Fitting a minibinder to a mixed polar and nonpolar surface on VEPH1

The site on ventricular zone expressed PH domain containing 1 (VEPH1) posed a problem of mixed chemistry. Its helices displayed leucine, methionine and aromatic side chains among acids, amides and an arginine. A binder had to cover the nonpolar patches while giving nearby polar groups partners to replace the water they lost.

The target sequence, possibly a single domain of the protein, was: MHHLFGLVLAQKDLSRAGDLFSLEDAEIEGSLSEALEQIRIISSSADYQTNDNDQAVVEICITRITTAIRETATIEKHGKALVALWESCLEHNLKPSGKDEDTPHAKIASDIMSCILQNYNRPPIMALAVPVAVKFLQRGNKELCRNMSSYLSLAAIAKADLLADHTDTIVKSVLQGMKALRFWI

The starting 90-residue minibinder was: EVRRKGNILEARRGKYTFEIDSKNGVIFAFENYRMLVALMVSLSGRIELFMEIRRVSKEQLEEIKRKAKEIIDEYFGYDEFVEKLRRHFQ

Co-folded model of the target and the binder:
């Protein structure tokens, strides 16, 4: 892993996390899967929900990672680690306490989803993402469920065959809504 | 400033960065490297909210839609953009 990236994640060093944006995307690209795995470990710790420092470090690091994936066009290389982190959020609280404030793990899930969404038309990423999106549709909060319906609708336009492996009537209903949007709205 | 990568047009307007997929009519709007919303250009020519990643006010959403439309019009011509979508999806 790139030394500065490794330092920031190993020490949860908020004061240096912003320095990651002074690095070139190509310089850190080889580190992104390992960094995503370290974030999965950090965000799975028992105190993460109340650890404001670690949450801030994770948010900056995810932003740096998703930016680098976007600029280097390397999501296929990092897709497994990305989707593993995304899926791990389902093991934690995703439901706000009624204040409309996202939980820490819901924020991670939304940040990872935006990266996956930008690549909605790349079949290798879609194959990894669709099964997890179906889980979010069933087990997410209200906003995540709505966003997963939208993502699955986009995926249906790009590669309907992947959705055919899922017999969930909710998925089929989303496909019908997306076809209506494209042809009549 | 503007950057092209295949069917994706990237443009900055103030605090927002836009990525516009001209083939599929999908628009992503970012602030500070983080996605706020995804918009879609319907075949009727309207820009609709498709996905809200981060909460935005009604006023902010209308600003984002307006700026997205201005970018599309500047670089593609809005009516031409919508007509190409209609042909692609018929």
């Amino acid at each position: 892993m790139h030394h500065l990236f490794g330092l920031v994640l190993a020490q949860k060093d908020l004061s240096r996390a912003g320095d990651l944006f002074s690095l070139e995307d190509a310089e850190i690209e080889g580190s992104l899967s390992e960094a995503l795995e370290q974030i999965r470990i950090i965000s799975s710790s028992a105190d993460y929900q109340t650890n404001d420092n670690d949450q801030a470090v994770v948010e900056i690091c995810i932003t740096r990672i998703t930016t680098a994936i976007r600029e280097t066009a390397t999501i296929e290389k990092h897709g497994k680690a990305l989707v593993a982190l995304w899926e791990s959020c389902l093991e934690h609280n995703l439901k706000p306490s009624g204040k409309d404030e996202d939980t820490p793990h819901a924020k991670i899930a939304s940040d990872i989803m935006s990266c996956i969404l930008q690549n909605y038309n790349r079949p290798p990423i879609m194959a990894l993402a669709v099964p997890v999106a179906v889980k979010f549709l069933q087990r997410g909060n209200k906003e995540l469920c709505r966003n997963m319906s939208s993502y699955l609708s986009l995926a249906a336009i790009a590669k309907a065959d992947l959705l055919a492996d899922h017999t969930d009537t909710i998925v089929k209903s989303v496909l019908q809504g997306m076809k209506a949007l494209r042809f009549w709205i | 400033e503007v950057r092209r990568k295949g069917n994706i047009l990237e443009a900055r307007r103030g605090k927002y960065t836009f990525e516009i997929d001209s083939k599929n009519g999908v628009i992503f709007a970012f602030e500070n490297y983080r996605m706020l919303v995804a918009l879609m250009v319907s075949l009727s020519g309207r820009i609709e909210l498709f996905m809200e990643i981060r909460r935005v006010s009604k006023e902010q959403l209308e600003e984002i839609k307006r700026k997205a439309k201005e970018i599309i019009d500047e670089y593609f011509g809005y009516d031409e953009f919508v007509e190409k979508l209609r042909r692609h999806f018929q």

All structures and binding outcomes here came from computation rather than experiment. Each step was made on the working design, the best so far, and compared with it.

The first step put tyrosine in place of Glu19, on the binder's third strand, and gave a predicted gain. The glutamate had formed a salt bridge with target Arg70 and a hydrogen bond to target Gln118. Tyrosine gave up both but still lay against Arg70 and hydrogen-bonded to it. An aromatic ring can cover an arginine's flat face and is cheaper to strip of water than a carboxylate, which may explain the gain. Tyr19 entered the working design.

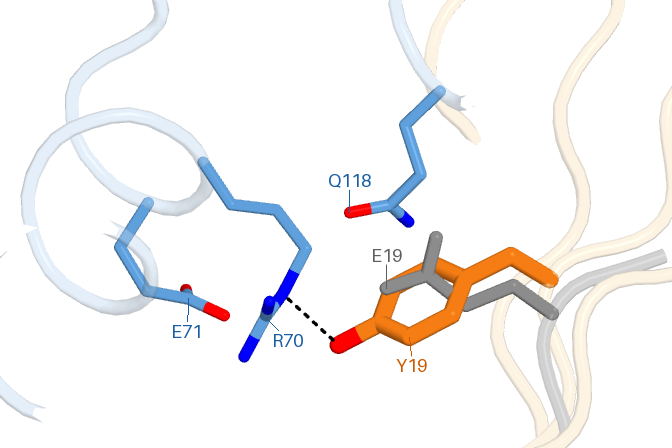
Tyrosine in place of Glu19 beside target Arg70, Glu71 and Gln118, with the old side chain gray, the new one orange and target residues blue. In every panel, a dashed line is a polar contact in that particular model; only those that persist from model to model count as bonds in the text.

The next step combined threonine in place of Phe50 and arginine in place of Glu52, on the sixth strand, with phenylalanine in place of Ile53 just beyond it. Predicted affinity was far lower. Thr50 kept a backbone hydrogen bond to target Ser150 but lost the ring's packing against Ser150 and Leu154. Arg52 paired with target Glu143, yet also approached the positive Arg146. Phe53 spread over target Ser110, Met113, Ser114 and Leu117. Charge repulsion or crowding may have outweighed the new contacts, but no single substitution could be blamed.

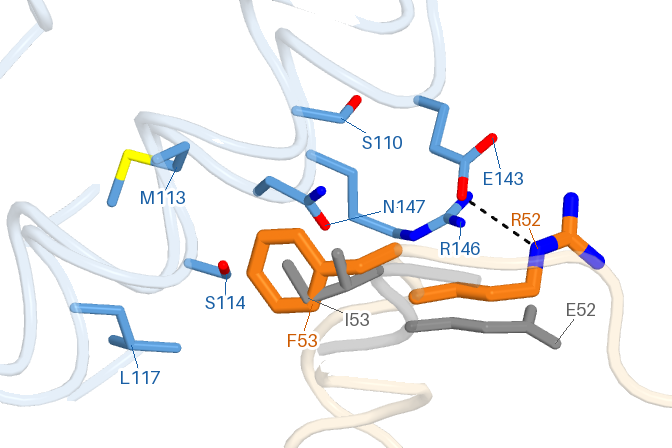
Phenylalanine in place of Ile53 and arginine in place of Glu52, with target Ser110, Met113, Ser114, Leu117, Glu143, Arg146 and Asn147.

Aspartate in place of Lys23, together with tyrosine in place of Met51, also scored far below the working design. The loop lysine's salt bridge to target Asp161 disappeared. Met51 had nestled among target Met113, Leu117, Asn147, Ser150 and Tyr151; tyrosine reached Met148 but left the last two. A rigid ring may have fitted this hollow less well than flexible methionine, though the charge reversal could equally have been responsible.

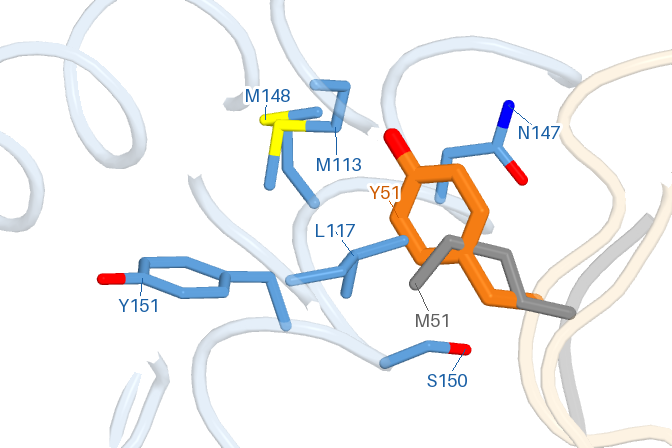
Tyrosine in place of Met51, with target Met113, Leu117, Asn147, Met148, Ser150 and Tyr151.

Phenylalanine in place of Asn24, lysine in place of Met40 and arginine in place of His88 were together predicted to be advantageous. In its loop, Asn24 had touched and hydrogen-bonded to target Tyr120; phenylalanine exchanged that bond for broader packing across Tyr120, Ile157, Ala158 and Asp161. On the binder's second helix, Arg88 turned a glancing contact with Asp161 into a salt bridge. Met40 had only grazed target Leu154, and Lys40 found no lasting partner. Nonpolar burial and charge pairing were both plausible contributors. All three substitutions were carried forward.

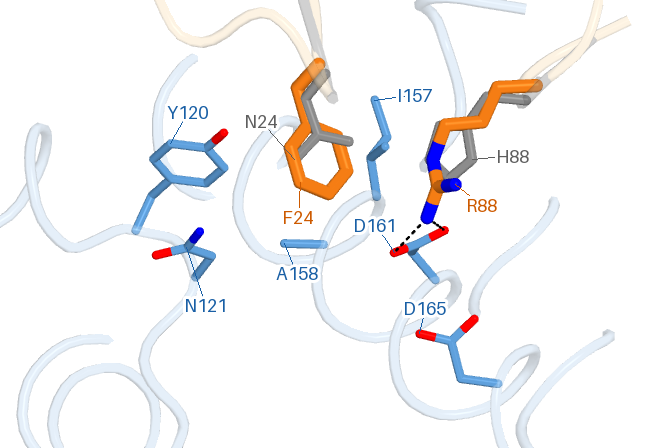
Phenylalanine in place of Asn24 and arginine in place of His88, with target Tyr120, Asn121, Ile157, Ala158, Asp161 and Asp165.

A large predicted loss followed asparagine in place of Asp21 with tyrosine in place of Arg55. Asp21, on the third strand, had hydrogen-bonded to target Tyr120, while Arg55, in a loop, had formed a salt bridge with target Asp100. Both charges were removed, and the variant could not be placed reliably on the target, so its contacts were unknown.

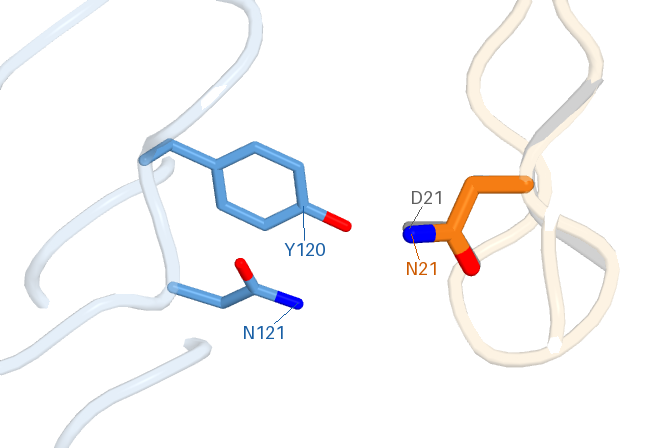
Asparagine in place of Asp21 near target Tyr120 and Asn121, with the variant overlaid on the earlier pose.

Leucine in place of Asp21, this time alone, was predicted to be severely damaging. Again no dependable binding arrangement emerged. Leucine resembles aspartate in shape but cannot accept a hydrogen bond, suggesting that the polar link to target Tyr120 helped to anchor the binder.

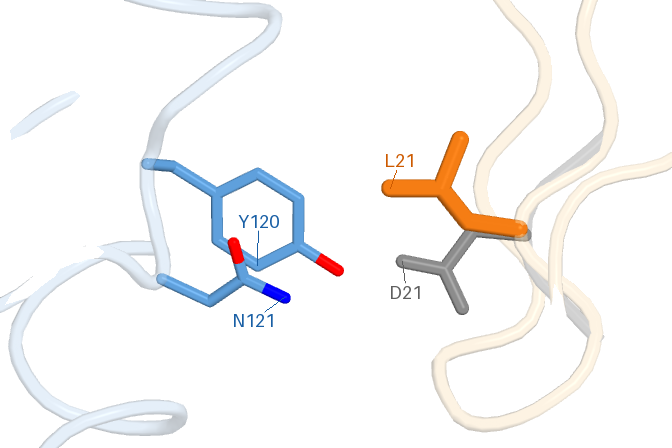
Leucine in place of Asp21, superimposed on the earlier pose beside target Tyr120 and Asn121.

Another step brought valine in place of Lys5, tyrosine in place of Asp21 and asparagine in place of Ile53, and scored far lower. Lys5, on the first strand, had only brushed target Glu71 and Ala73, and Ile53 had rested on target Ser110. The variant's position was too uncertain to reveal new contacts. Losing Asp21 could have sufficed, so little was learned about the other two substitutions.

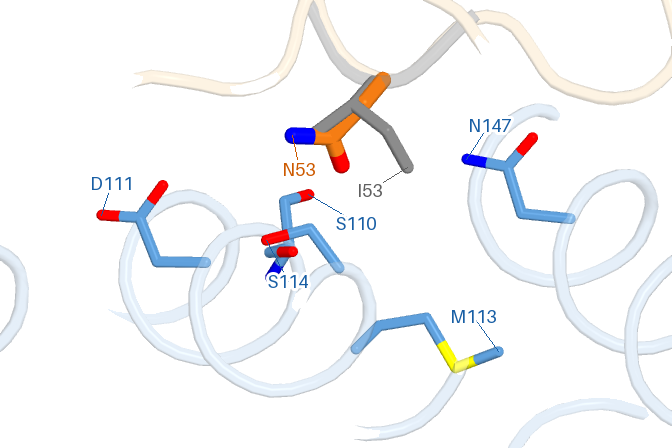
Asparagine in place of Ile53, with target Ser110, Asp111, Met113, Ser114 and Asn147.

Glycine in place of Arg55 left predicted affinity about the same. The packing and salt bridge with target Asp100 vanished with the side chain. Ion pairs exposed to water often contribute little, and this one appeared dispensable. The working design kept its arginine.

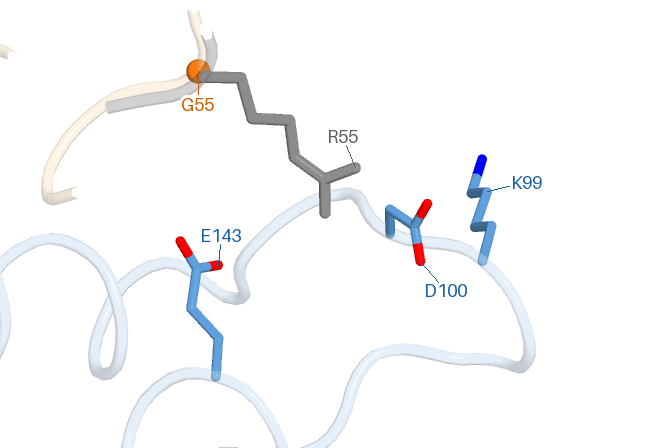
Glycine in place of Arg55, with target Lys99, Asp100 and Glu143.

Tyrosine in place of Phe24 was predicted to be tolerated, without a gain. It covered the same target residues and added a hydrogen bond to Asp161. That bond may merely have repaid the cost of removing water from the hydroxyl. Phe24 stayed.

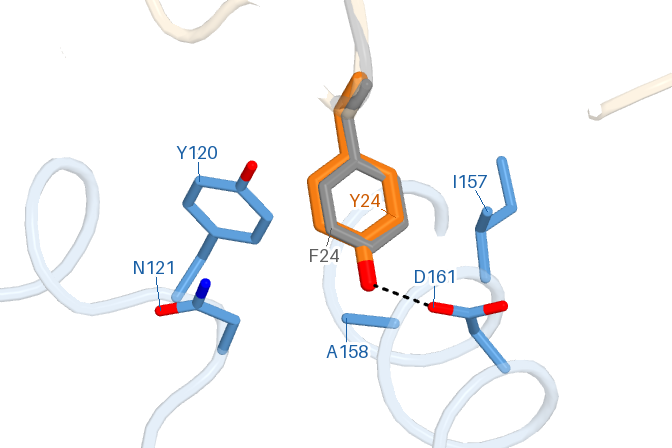
Tyrosine in place of Phe24, with target Tyr120, Asn121, Ile157, Ala158 and Asp161.

With glutamine in place of Arg55, the design scored level with the working design. Like glycine, glutamine kept no steady hold on the target, reinforcing the inference that the Asp100 pairing mattered little. It was not adopted.

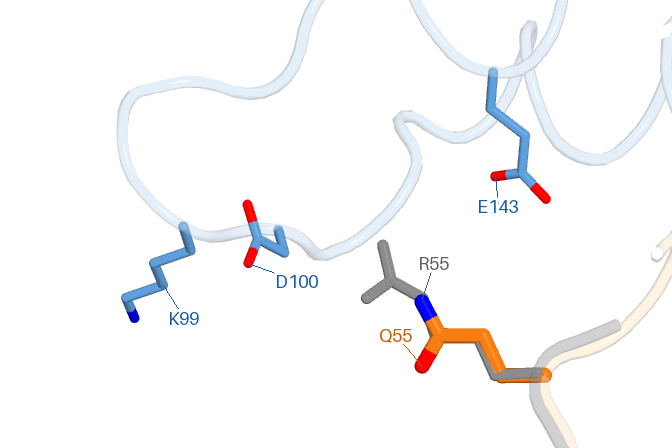
Glutamine in place of Arg55, with target Lys99, Asp100 and Glu143.

Lysine in place of the neighboring Arg54 likewise brought no clear predicted change. The arginine's salt bridge with target Asp111 was lost, but binder Arg34 took over that partner and binder Ile53 gained contact with target Ser114. These adjustments may have compensated. Arg54 was retained.

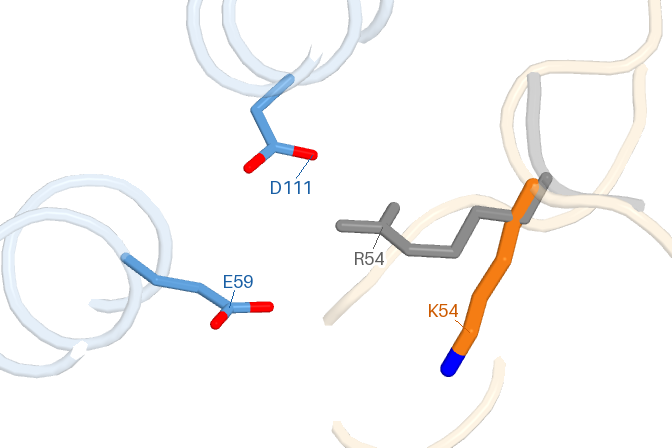
Lysine in place of Arg54, with target Glu59 and Asp111.

Leucine in place of Arg34, on the fifth strand, produced a predicted loss. Arginine had lain against target Glu59 and Thr63, making a salt bridge to the former and a hydrogen bond to the latter. Leucine kept only the packing on Thr63, and new contacts from binder Tyr33 to Thr63 and Thr67 did not make up the difference. This polar patch seemed to need a long, charged hydrogen-bond donor.

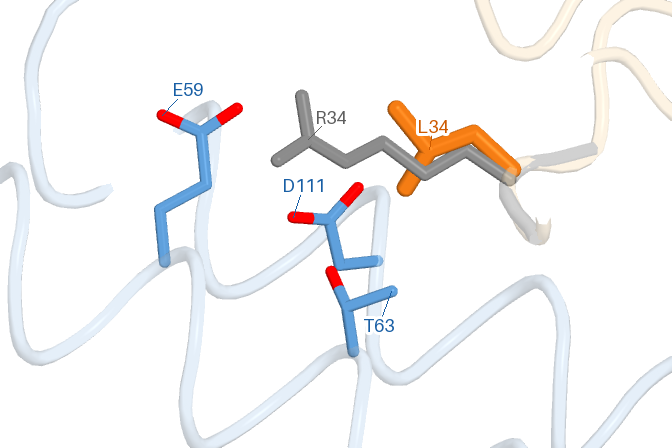
Leucine in place of Arg34, with target Glu59, Thr63 and Asp111.

Valine in place of Phe50 was predicted to be neutral. The backbone hydrogen bond to target Ser150 survived, but side-chain packing on Ser150 and Leu154 went, as did binder Val26's contact with Leu154 and binder Glu52's backbone bond to Asn147. The contacts did not explain this tolerance. It did suggest that removing the ring was not enough to account for the earlier loss with threonine. Phe50 remained.

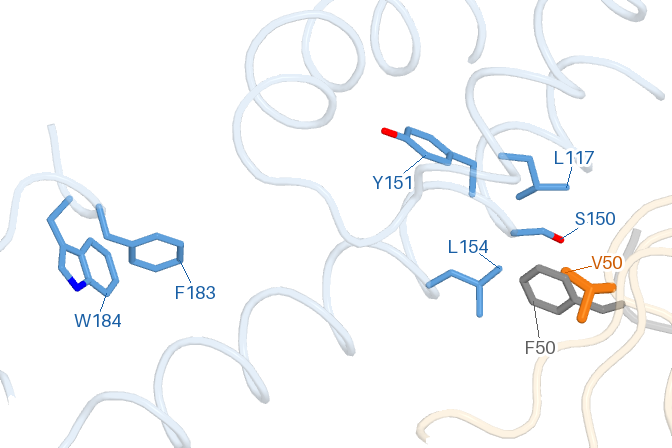
Valine in place of Phe50, with target Leu117, Ser150, Tyr151, Leu154, Phe183 and Trp184.

Predicted affinity fell steeply with tryptophan in place of Asp21 and asparagine in place of Arg54. The original residues had engaged target Tyr120 and Asp111, respectively, and the variant had no trustworthy placement. Every variant lacking Asp21 had behaved this way, making its loss the likelier cause, although Asn54 was never tested alone.

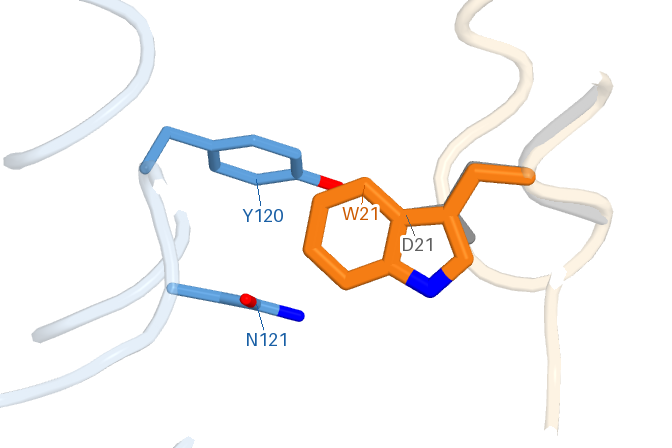
Tryptophan in place of Asp21 near target Tyr120 and Asn121, with the variant laid over the earlier pose.

Tyrosine in place of Phe30, paired with glutamate in place of Leu49, scored above the working design. On the fourth strand, Tyr30 preserved the ring's packing against target Arg70 and Gln118 and added a hydrogen bond to Gln118. Neither residue at binder position 49 made steady target contact. Elsewhere, binder Tyr19, Phe50 and Ile53 gained contacts with target Gln118, Leu117 and Ser114, respectively, while binder Met35 left Gln118 and Phe50 stopped packing on Ser150. The new hydrogen bond was a plausible explanation, but the substitutions were not separated. Both were kept.

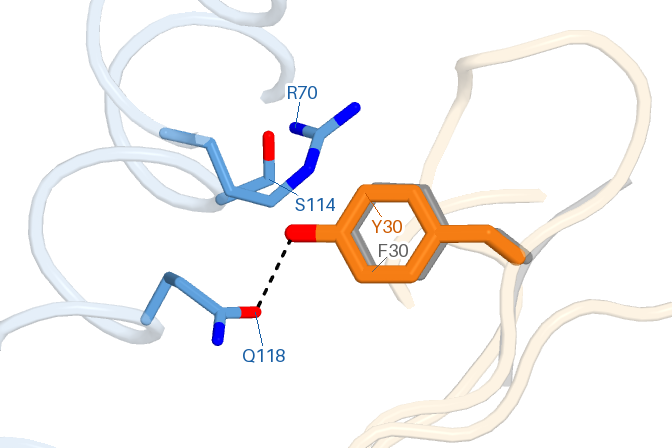
Tyrosine in place of Phe30, with target Arg70, Ser114 and Gln118.

That variant was the best overall, carrying Tyr19, Phe24, Tyr30, Lys40, Glu49 and Arg88. It scored far above the starting design and had a confidently modelled interface, although Arg88's salt bridge was not among its final contacts.

Its sequence was: EVRRKGNILEARRGKYTFYIDSKFGVIFAYENYRMLVALKVSLSGRIEEFMEIRRVSKEQLEEIKRKAKEIIDEYFGYDEFVEKLRRRFQ

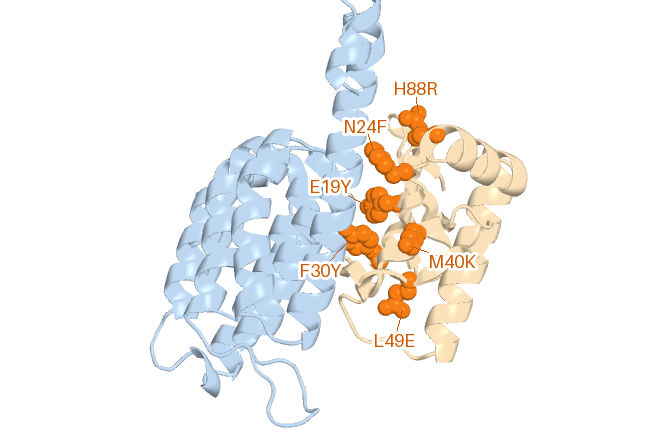
The final complex, with the target pale blue, the binder pale orange and side chains that differ from the start as orange spheres.

For this target, the predictions favored aspartate at binder position 21, facing target Tyr120, and arginine at 34, facing Glu59 and Thr63. They favored tyrosine at 19 and, less certainly, at 30, to combine packing with hydrogen bonding around target Arg70 and Gln118. Either phenylalanine or tyrosine at 24 suited the Tyr120 and Ile157 patch. Binder Phe28, Met35 and Met51 supplied nonpolar cover for target Leu117, and Lys23 paired with target Asp161, though none was tested alone. Positions 50, 54 and 55 allowed some latitude. The predictions argued most clearly against replacing Asp21 or making position 34 nonpolar, and more tentatively against combinations that added bulk at 51 to 53 while reversing a charge.